The target was an AMP-binding enzyme from sulfur-oxidizing symbionts, possibly a single domain of it.

Target sequence: MIEEVLYKHPELIEAAVVGEPHTTHGEIVVAHVVAKDGSNPVSSDIRAFCRKHLGQHQVPRKVIVRDSLPKNATGKILKRELRKAGEVERGVE

Starting nanobody, numbered sequentially rather than by an antibody scheme: EVQLVESGGGLVQPGGSLRLSCAASGSTFGIFTKAWYRQAPGKGRELVAGITDDGSTKYADSVKGRFTISRDNAKNTLYLQMNSLRPEDTAVYYCAFSYDYDDFSGNADYWGQGTLVTVSS

Folding the sequences together gives this model.
Amino acid sequence: MIEEVLYKHPELIEAAVVGEPHTTHGEIVVAHVVAKDGSNPVSSDIRAFCRKHLGQHQVPRKVIVRDSLPKNATGKILKRELRKAGEVERGVE
Amino acid sequence: EVQLVESGGGLVQPGGSLRLSCAASGSTFGIFTKAWYRQAPGKGRELVAGITDDGSTKYADSVKGRFTISRDNAKNTLYLQMNSLRPEDTAVYYCAFSYDYDDFSGNADYWGQGTLVTVSS
Repeated sequence: MIEEVLYKHPELIEAAVVGEPHTTHGEIVVAHVVAKDGSNPVSSDIRAFCRKHLGQHQVPRKVIVRDSLPKNATGKILKRELRKAGEVERGVE
Repeated sequence: EVQLVESGGGLVQPGGSLRLSCAASGSTFGIFTKAWYRQAPGKGRELVAGITDDGSTKYADSVKGRFTISRDNAKNTLYLQMNSLRPEDTAVYYCAFSYDYDDFSGNADYWGQGTLVTVSS
């Protein structure tokens, strides 16, 4: 799956993939990633990595590089919280 | 795999018009956010106009009212109509396609080779 491919990326330490509603396509794939210290990967480079390992239709429409991913007390990534953080980087009208 | 080829650039006098075309081959044309960027000599690349996959458009303030972005999904072609051209519009113009539905920051996934527009007396 998409997350498994992202975890293979040499510049990333964490990844979580969520679906978000979209007016044209119903639901789109958004990847939230955390880069290794000293790395500054650009979203298009991360998508290029995905294209090498996935079908073109599986490439995330948006890649958000974050400082950390939200987690519960046991260390499980809280994907529900990512939808709120994703909206901070978009112009919402 | 997507290949983008620009055409329609050239030399034009101030006040003139040009229409740029960007022919796309390969993948599904309609899923991409599409944009025109330009780079003048000695300057960075800047957004000129963009059109999202749902048809919403954006324009740089310097070109609003003079330039129009459009697309023909049946012909897999992106257009830029440039009217009332001025010397400051002189640049290499690039078309670019992106999977990101709202990012016009210059991080597009596919780029054309560029077409030169020169506006001079």

All structures were computed rather than measured, and calculation alone decided whether a swap strengthened, weakened or maintained binding.

## Mutant 1: D100Q

The starting nanobody served as the parent, the best design so far. It could not be placed reliably on the target, so its residues had no known partners. D100Q replaced an acid in CDR3 with a longer, neutral amide. Predicted affinity fell. The mutant's position was also uncertain, leaving no contacts to explain why.

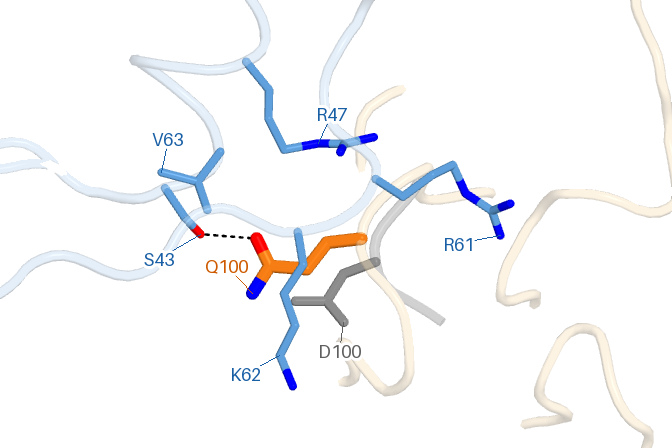
D100Q near target S43, R47, R61, K62 and V63, with the old side chain gray, the new one orange and target residues blue. Throughout, dashed lines are the polar contacts of just the one model drawn; the text counts only contacts that most of the models share.

## Mutant 2: Y99Q and D109L

Y99Q removed an aromatic ring from CDR3, while D109L made an acidic position in the same loop hydrophobic. The calculation disfavored the pair, and no clear binding mode emerged.

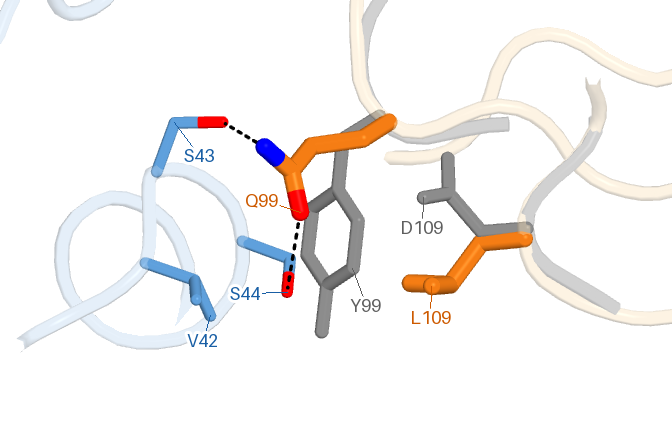
Y99Q and D109L near target V42, S43 and S44, with the parent overlaid on the mutant's pose.

## Mutant 3: D53E and D109Y

D53E lengthened an acid in CDR2, and D109Y put a ring in CDR3. Predicted affinity dropped, with the interface still undefined.

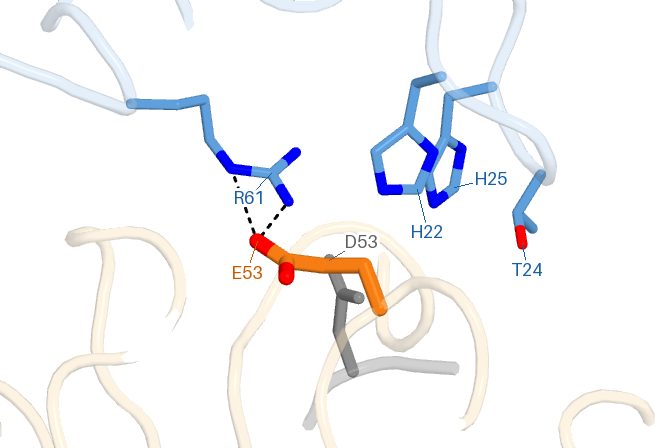
D53E near target H22, T24, H25 and R61.

## Mutant 4: Y99P

Y99P introduced proline, which restricts the backbone and lacks an amide hydrogen to donate. The swap was disfavored by the calculation. Without a dependable model, lost ring contacts could not be distinguished from a change in loop shape.

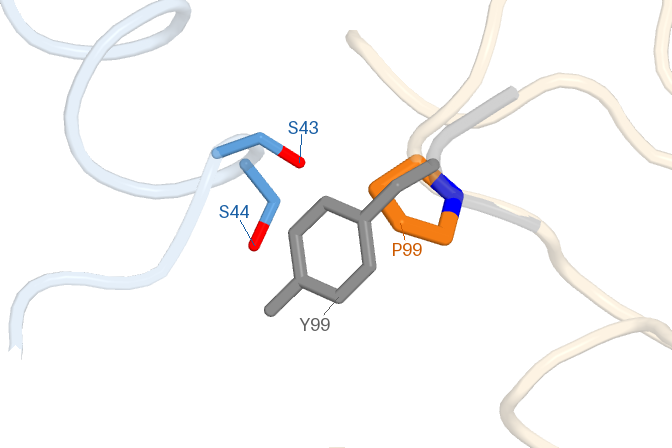
Y99P near target S43 and S44, with the parent overlaid on the mutant's pose.

## Mutant 5: Y99F and D109Y

Y99F kept the ring but removed its hydroxyl, and D109Y accompanied it. Predicted affinity declined, for no identifiable structural reason. All three pairs that replaced D109 had now lost to the parent, though none isolated that position.

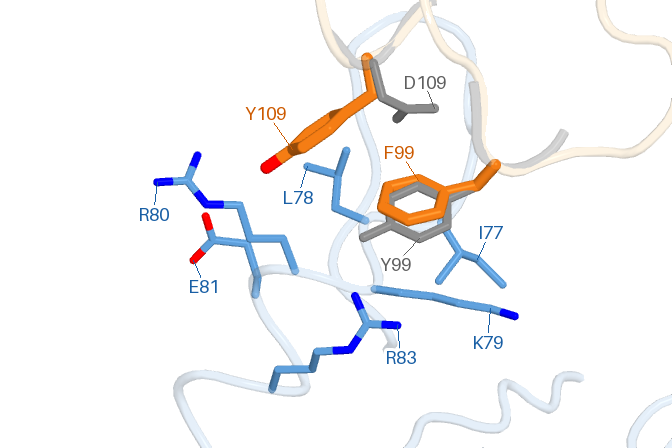
Y99F and D109Y near target residues I77 to E81 and R83, with the parent overlaid on the mutant's pose.

## Mutant 6: D54H and Y101D

D54H took an acid out of CDR2, while Y101D put one in place of a CDR3 ring. The calculation disfavored this combination, and its placement remained unresolved.

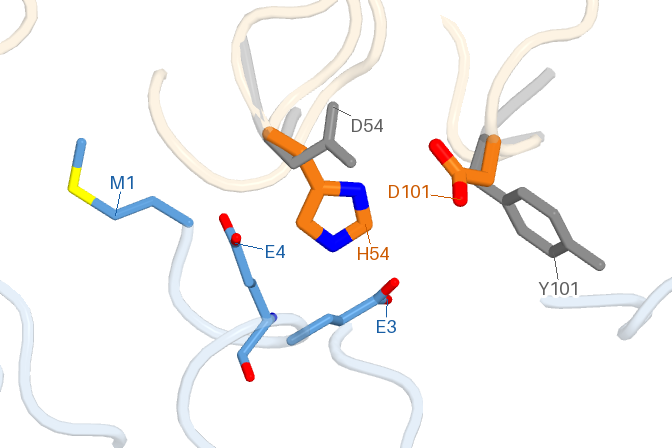
Y101D and D54H near target M1, E3 and E4, with the parent overlaid on the mutant's pose.

## Mutant 7: I31R and D100N

I31R in CDR1 and D100N in CDR3 both made the nanobody more positive. Predicted affinity went down, again without trustworthy contacts to interpret.

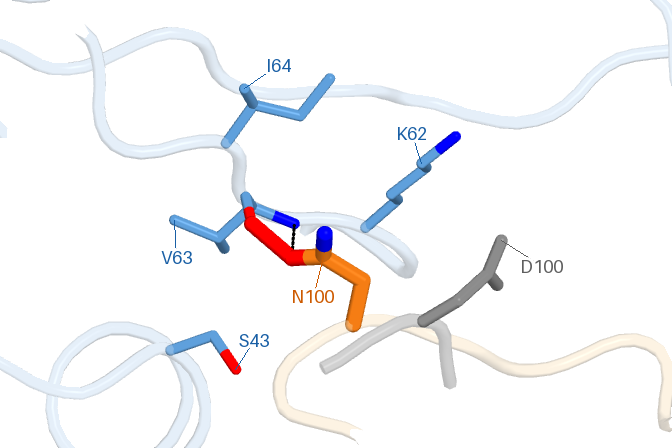
D100N near target S43, K62, V63 and I64, with the parent overlaid on the mutant's pose.

## Mutant 8: Y99W and N107D

Y99W enlarged a CDR3 ring, and N107D added negative charge with little change in shape. Neither old residue had known partners.

Predicted affinity rose, and this mutant became the parent, now with a well-defined interface. W99 lay against target R47, Q56, V59 and R61. Its side chain hydrogen-bonded to the backbone of V59, and its own backbone to R61. D107 nestled against target V42, S43 and S44, hydrogen-bonding to both serine backbones and the S44 side chain, while its backbone bonded to target R47.

The serines sat at the start of a helix, where exposed backbone NH groups typically welcome a carboxylate. The two swaps plausibly supplied two anchors, but this mutant could not apportion the credit.

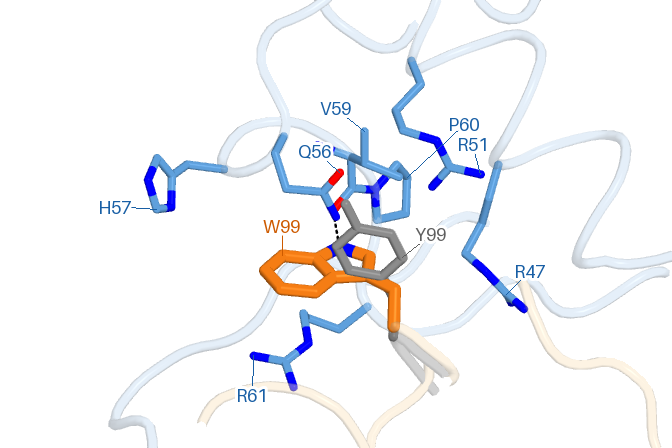
Y99W among target R47, R51, Q56, H57, V59, P60 and R61.

## Mutant 9: D53T and D103Q

D53T and D103Q each removed an acid. In the parent, D53 hydrogen-bonded to target H25 and formed a salt bridge with target R61, whereas D103 had no consistent partner. The pair was disfavored by the calculation, and the binding mode became uncertain. Losing the D53 contacts was a possible cause, as was having less negative charge facing a basic surface.

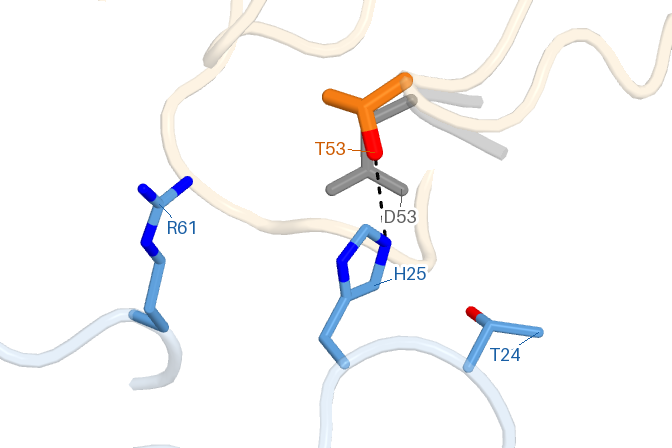
D53T near target T24, H25 and R61.

## Mutant 10: D53Y and W99Q

D53Y replaced the acid that met target H25 and R61, while W99Q removed the ring lying against target R47, Q56, V59 and R61. Predicted affinity fell steeply, and the nanobody could no longer be positioned reliably. Glutamine probably could not cover the surface that the indole had, although D53Y may have contributed.

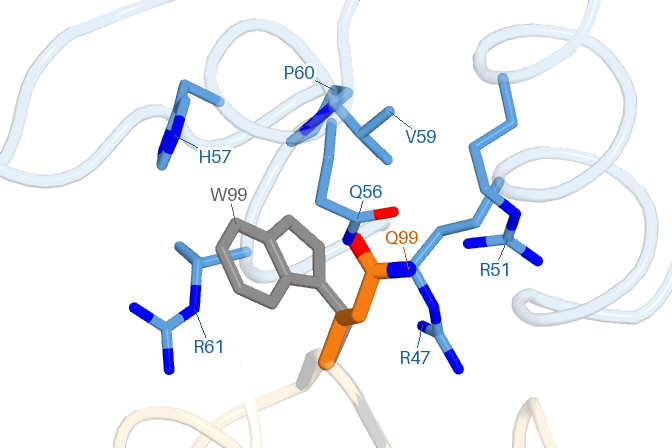
W99Q overlaid on the parent's pose, among target R47, R51, Q56, H57, V59, P60 and R61.

## Mutant 11: D107Y

D107Y alone replaced the aspartate that hydrogen-bonded to target S43 and S44. The calculation strongly disfavored it, and no clear interface survived. A bulky, neutral ring was presumably unable to cap the helix as the compact carboxylate had.

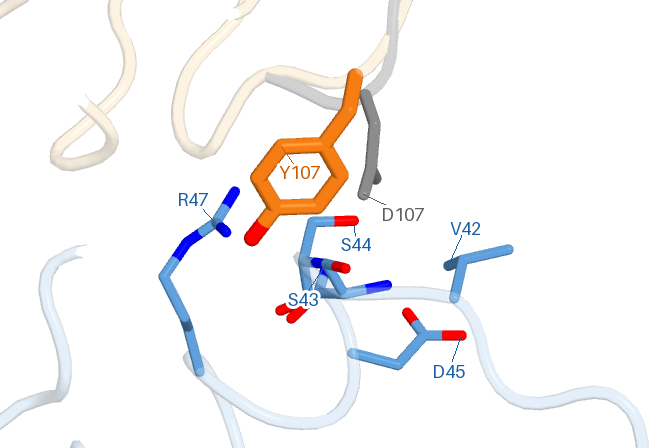
D107Y overlaid on the parent's pose, near target V42, S43, S44, D45 and R47.

## Mutant 12: Y101E and D107R

Y101E removed a ring that touched target H22, I28, R61 and K62, at a position joined to R61 by a backbone-to-backbone hydrogen bond. D107R reversed the charge beside the target's serines. Predicted affinity dropped sharply, and the model gave no dependable placement. Arginine was likely a poor match for backbone NH groups and nearby target R47, but the cost of losing Y101 could not be separated out.

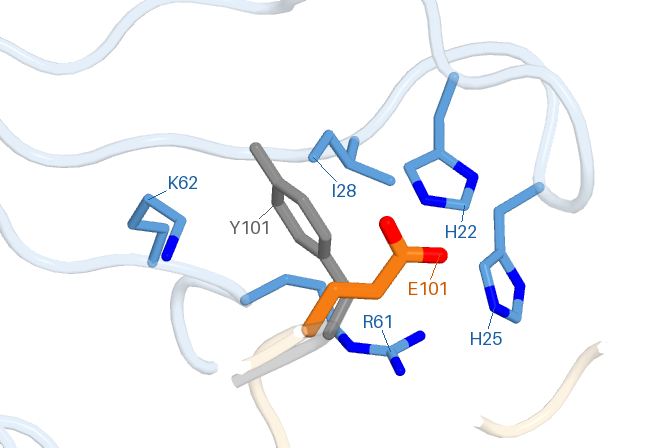
Y101E overlaid on the parent's pose, near target H22, H25, I28, R61 and K62.

## Mutant 13: I31E

I31E put an acid in CDR1, where isoleucine had contributed only a backbone hydrogen bond to target R61. The calculation favored the swap, and it was carried forward.

E31 kept that bond while touching and hydrogen-bonding to target H57. Elsewhere, the nanobody's W99 gained contact with H57, and its Y110 with target R51. A flexible acid seemed to suit this histidine- and arginine-rich surface better than a hydrocarbon.

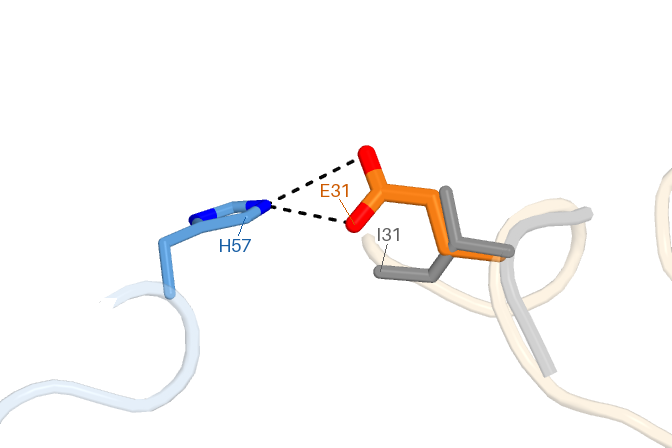
I31E beside target H57.

## Mutant 14: W99Y

W99Y restored the original tyrosine in place of the indole that now spanned target R47, Q56, H57, V59 and R61. The result was a large fall in predicted affinity.

Y99 touched target R47, R51 and V59 and kept its backbone bond to R61, but lost Q56, H57 and the hydrogen bond to the V59 backbone. The nanobody's E31 also lost its packing against target H57, and its D107 the bond to target R47. A new backbone bond from its D100 to target R61 did not compensate. This reversal isolated tryptophan's value, which probably lay in both its broad ring and its well-placed NH.

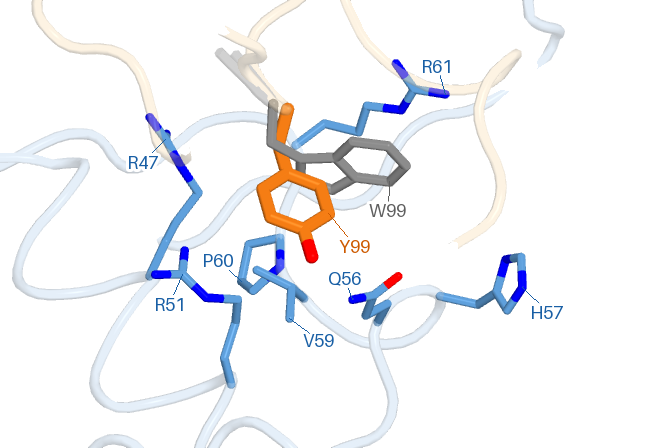
W99Y among target R47, R51, Q56, H57, V59, P60 and R61.

## Mutant 15: D100Q

D100Q was tried on the current parent, in which D100 touched target K62 and formed a salt bridge with it. Predicted affinity rose, making this mutant the new parent.

Q100 lay along target R47, R61 and K62 and hydrogen-bonded to S43, R47 and the backbone of V63. The nanobody's D103 gained a salt bridge with target R47. In exchange, its D53 lost packing with target H25 and the bridge to R61, and its W99 lost contact with target R47.

Glutamine's reach and ability to both donate and accept hydrogen bonds apparently outweighed these losses. The same swap had been disfavored in mutant 1, suggesting that it helped only once other residues held the loop in place.

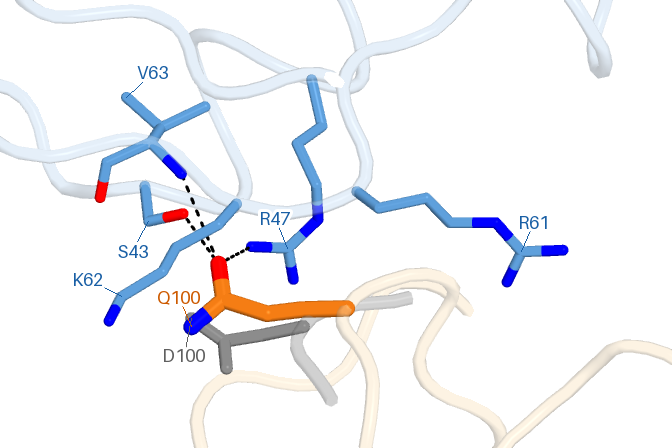
D100Q among target S43, R47, R61, K62 and V63.

## Mutant 16: T28W and D54Y

T28W enlarged a CDR1 residue that only grazed target H57. D54Y replaced a CDR2 acid that hydrogen-bonded to target T24. The pair was favored by the calculation, and both swaps were kept.

W28 rested against target Q56 and H57, and Y54 against target H22 and T24, while the nanobody's E31 gave up its contacts with H57. The rings probably helped by covering more surface on either flank of CDR3, though neither was tested alone.

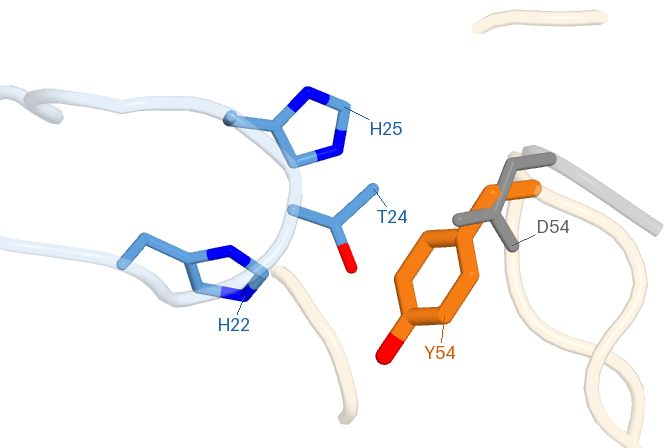
D54Y near target H22, T24 and H25.

## Mutant 17: A108V

A108V added bulk at a CDR3 position in marginal contact with target S44 and R47. Predicted affinity decreased.

Valine made no better contact than alanine, but its neighbors' interactions changed. The nanobody's D107 gained a hydrogen bond to target S43 and a salt bridge with R47 while losing V42. Its Q100 lost the bond to target S43, and its D103 the bridge to R47. The branched side chain may have disturbed the loop, but these mixed changes gave no clear explanation.

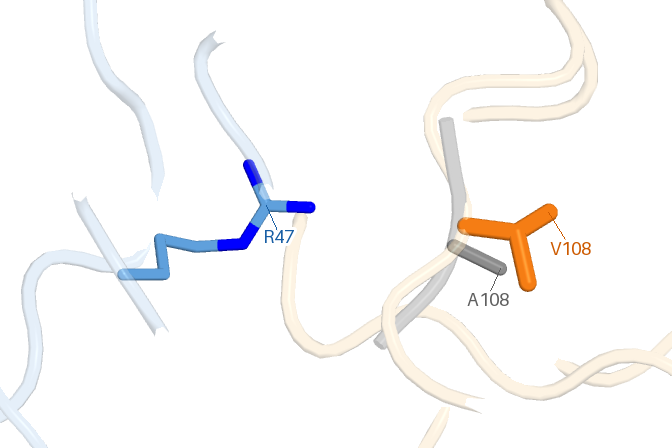
A108V beside target R47.

## Mutant 18: Y54F and D107S

Y54F removed the hydroxyl from the ring touching target H22 and T24. D107S shortened and neutralized the residue bonded to target S43 and S44. The calculation disfavored the pair by a wide margin.

F54 still lay against the target, now at T24 and H25. S107 retained only its backbone bond to target R47, and the nanobody's Q100 lost its bond to target S43. The missing helix cap was the likelier cause, in keeping with the other replacements of D107, although Y54F could not be excluded.

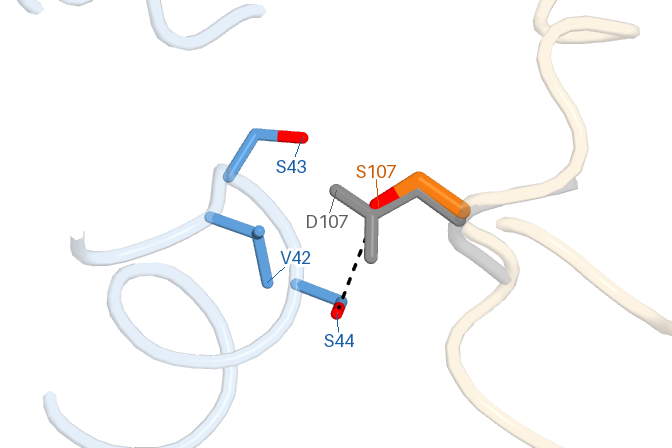
D107S near target V42, S43 and S44.

## Mutant 19: E31A and Q100E

E31A removed an acid that by now formed a salt bridge with target R61. Q100E charged the amide that bonded to target S43, R47 and the V63 backbone. Predicted affinity plunged, leaving the binding mode unresolved and the parent in place.

Net charge was unchanged, so the location of the acid seemed to matter. Alanine could not form the salt bridge, and glutamate could not donate hydrogen bonds as glutamine did. Either loss might have been responsible.

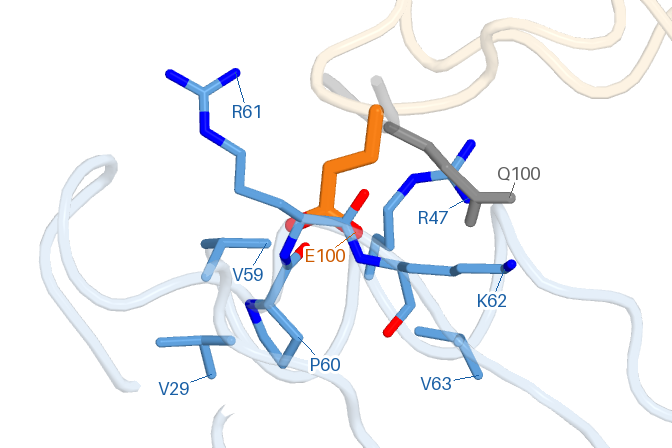
Q100E overlaid on the parent's pose, near target V29, R47 and V59 to V63.

## The final design

Mutant 16 was the best overall, carrying T28W, I31E, D54Y, Y99W, D100Q and N107D. It had a confidently modelled interface and far higher predicted affinity than the starting nanobody.

Final sequence: EVQLVESGGGLVQPGGSLRLSCAASGSWFGEFTKAWYRQAPGKGRELVAGITDYGSTKYADSVKGRFTISRDNAKNTLYLQMNSLRPEDTAVYYCAFSWQYDDFSGDADYWGQGTLVTVSS

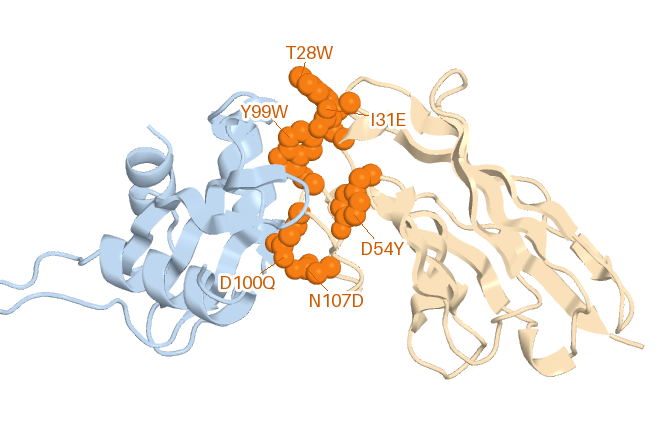
The final complex, with the target pale blue, the nanobody pale orange and side chains that differ from the start as orange spheres.

## What the predictions favored

The predictions favored a binder anchored through CDR3, with the firmest evidence at two positions. Position 99 called for tryptophan, covering target Q56, H57, V59 and R61 and bonding to the V59 backbone. Position 107 called for a short acid to cap the helix at target S43 and S44. Once these were present, a long, neutral amide at position 100 was favored, linking target S43, R47 and V63.

Around this core, the calculation favored glutamate at binder position 31, near target R61, and the pair of aromatics at positions 28 and 54, against target Q56 and H57 and target H22 and T24, respectively. Other modelled contacts appeared worth keeping but were never tested singly. The binder's Y101 lay against target H25, I28 and R61, and its D53 and D102 bonded to target H25 and H22, respectively. Its D103, D109 and Y110 engaged target R47 or R51.

The predictions argued against a smaller side chain at binder position 99, a neutral or positive one at 107, and valine at 108. Acids suited this basic surface only in the right places: at position 100, an amide with several hydrogen-bond partners was favored over an aspartate with a salt bridge.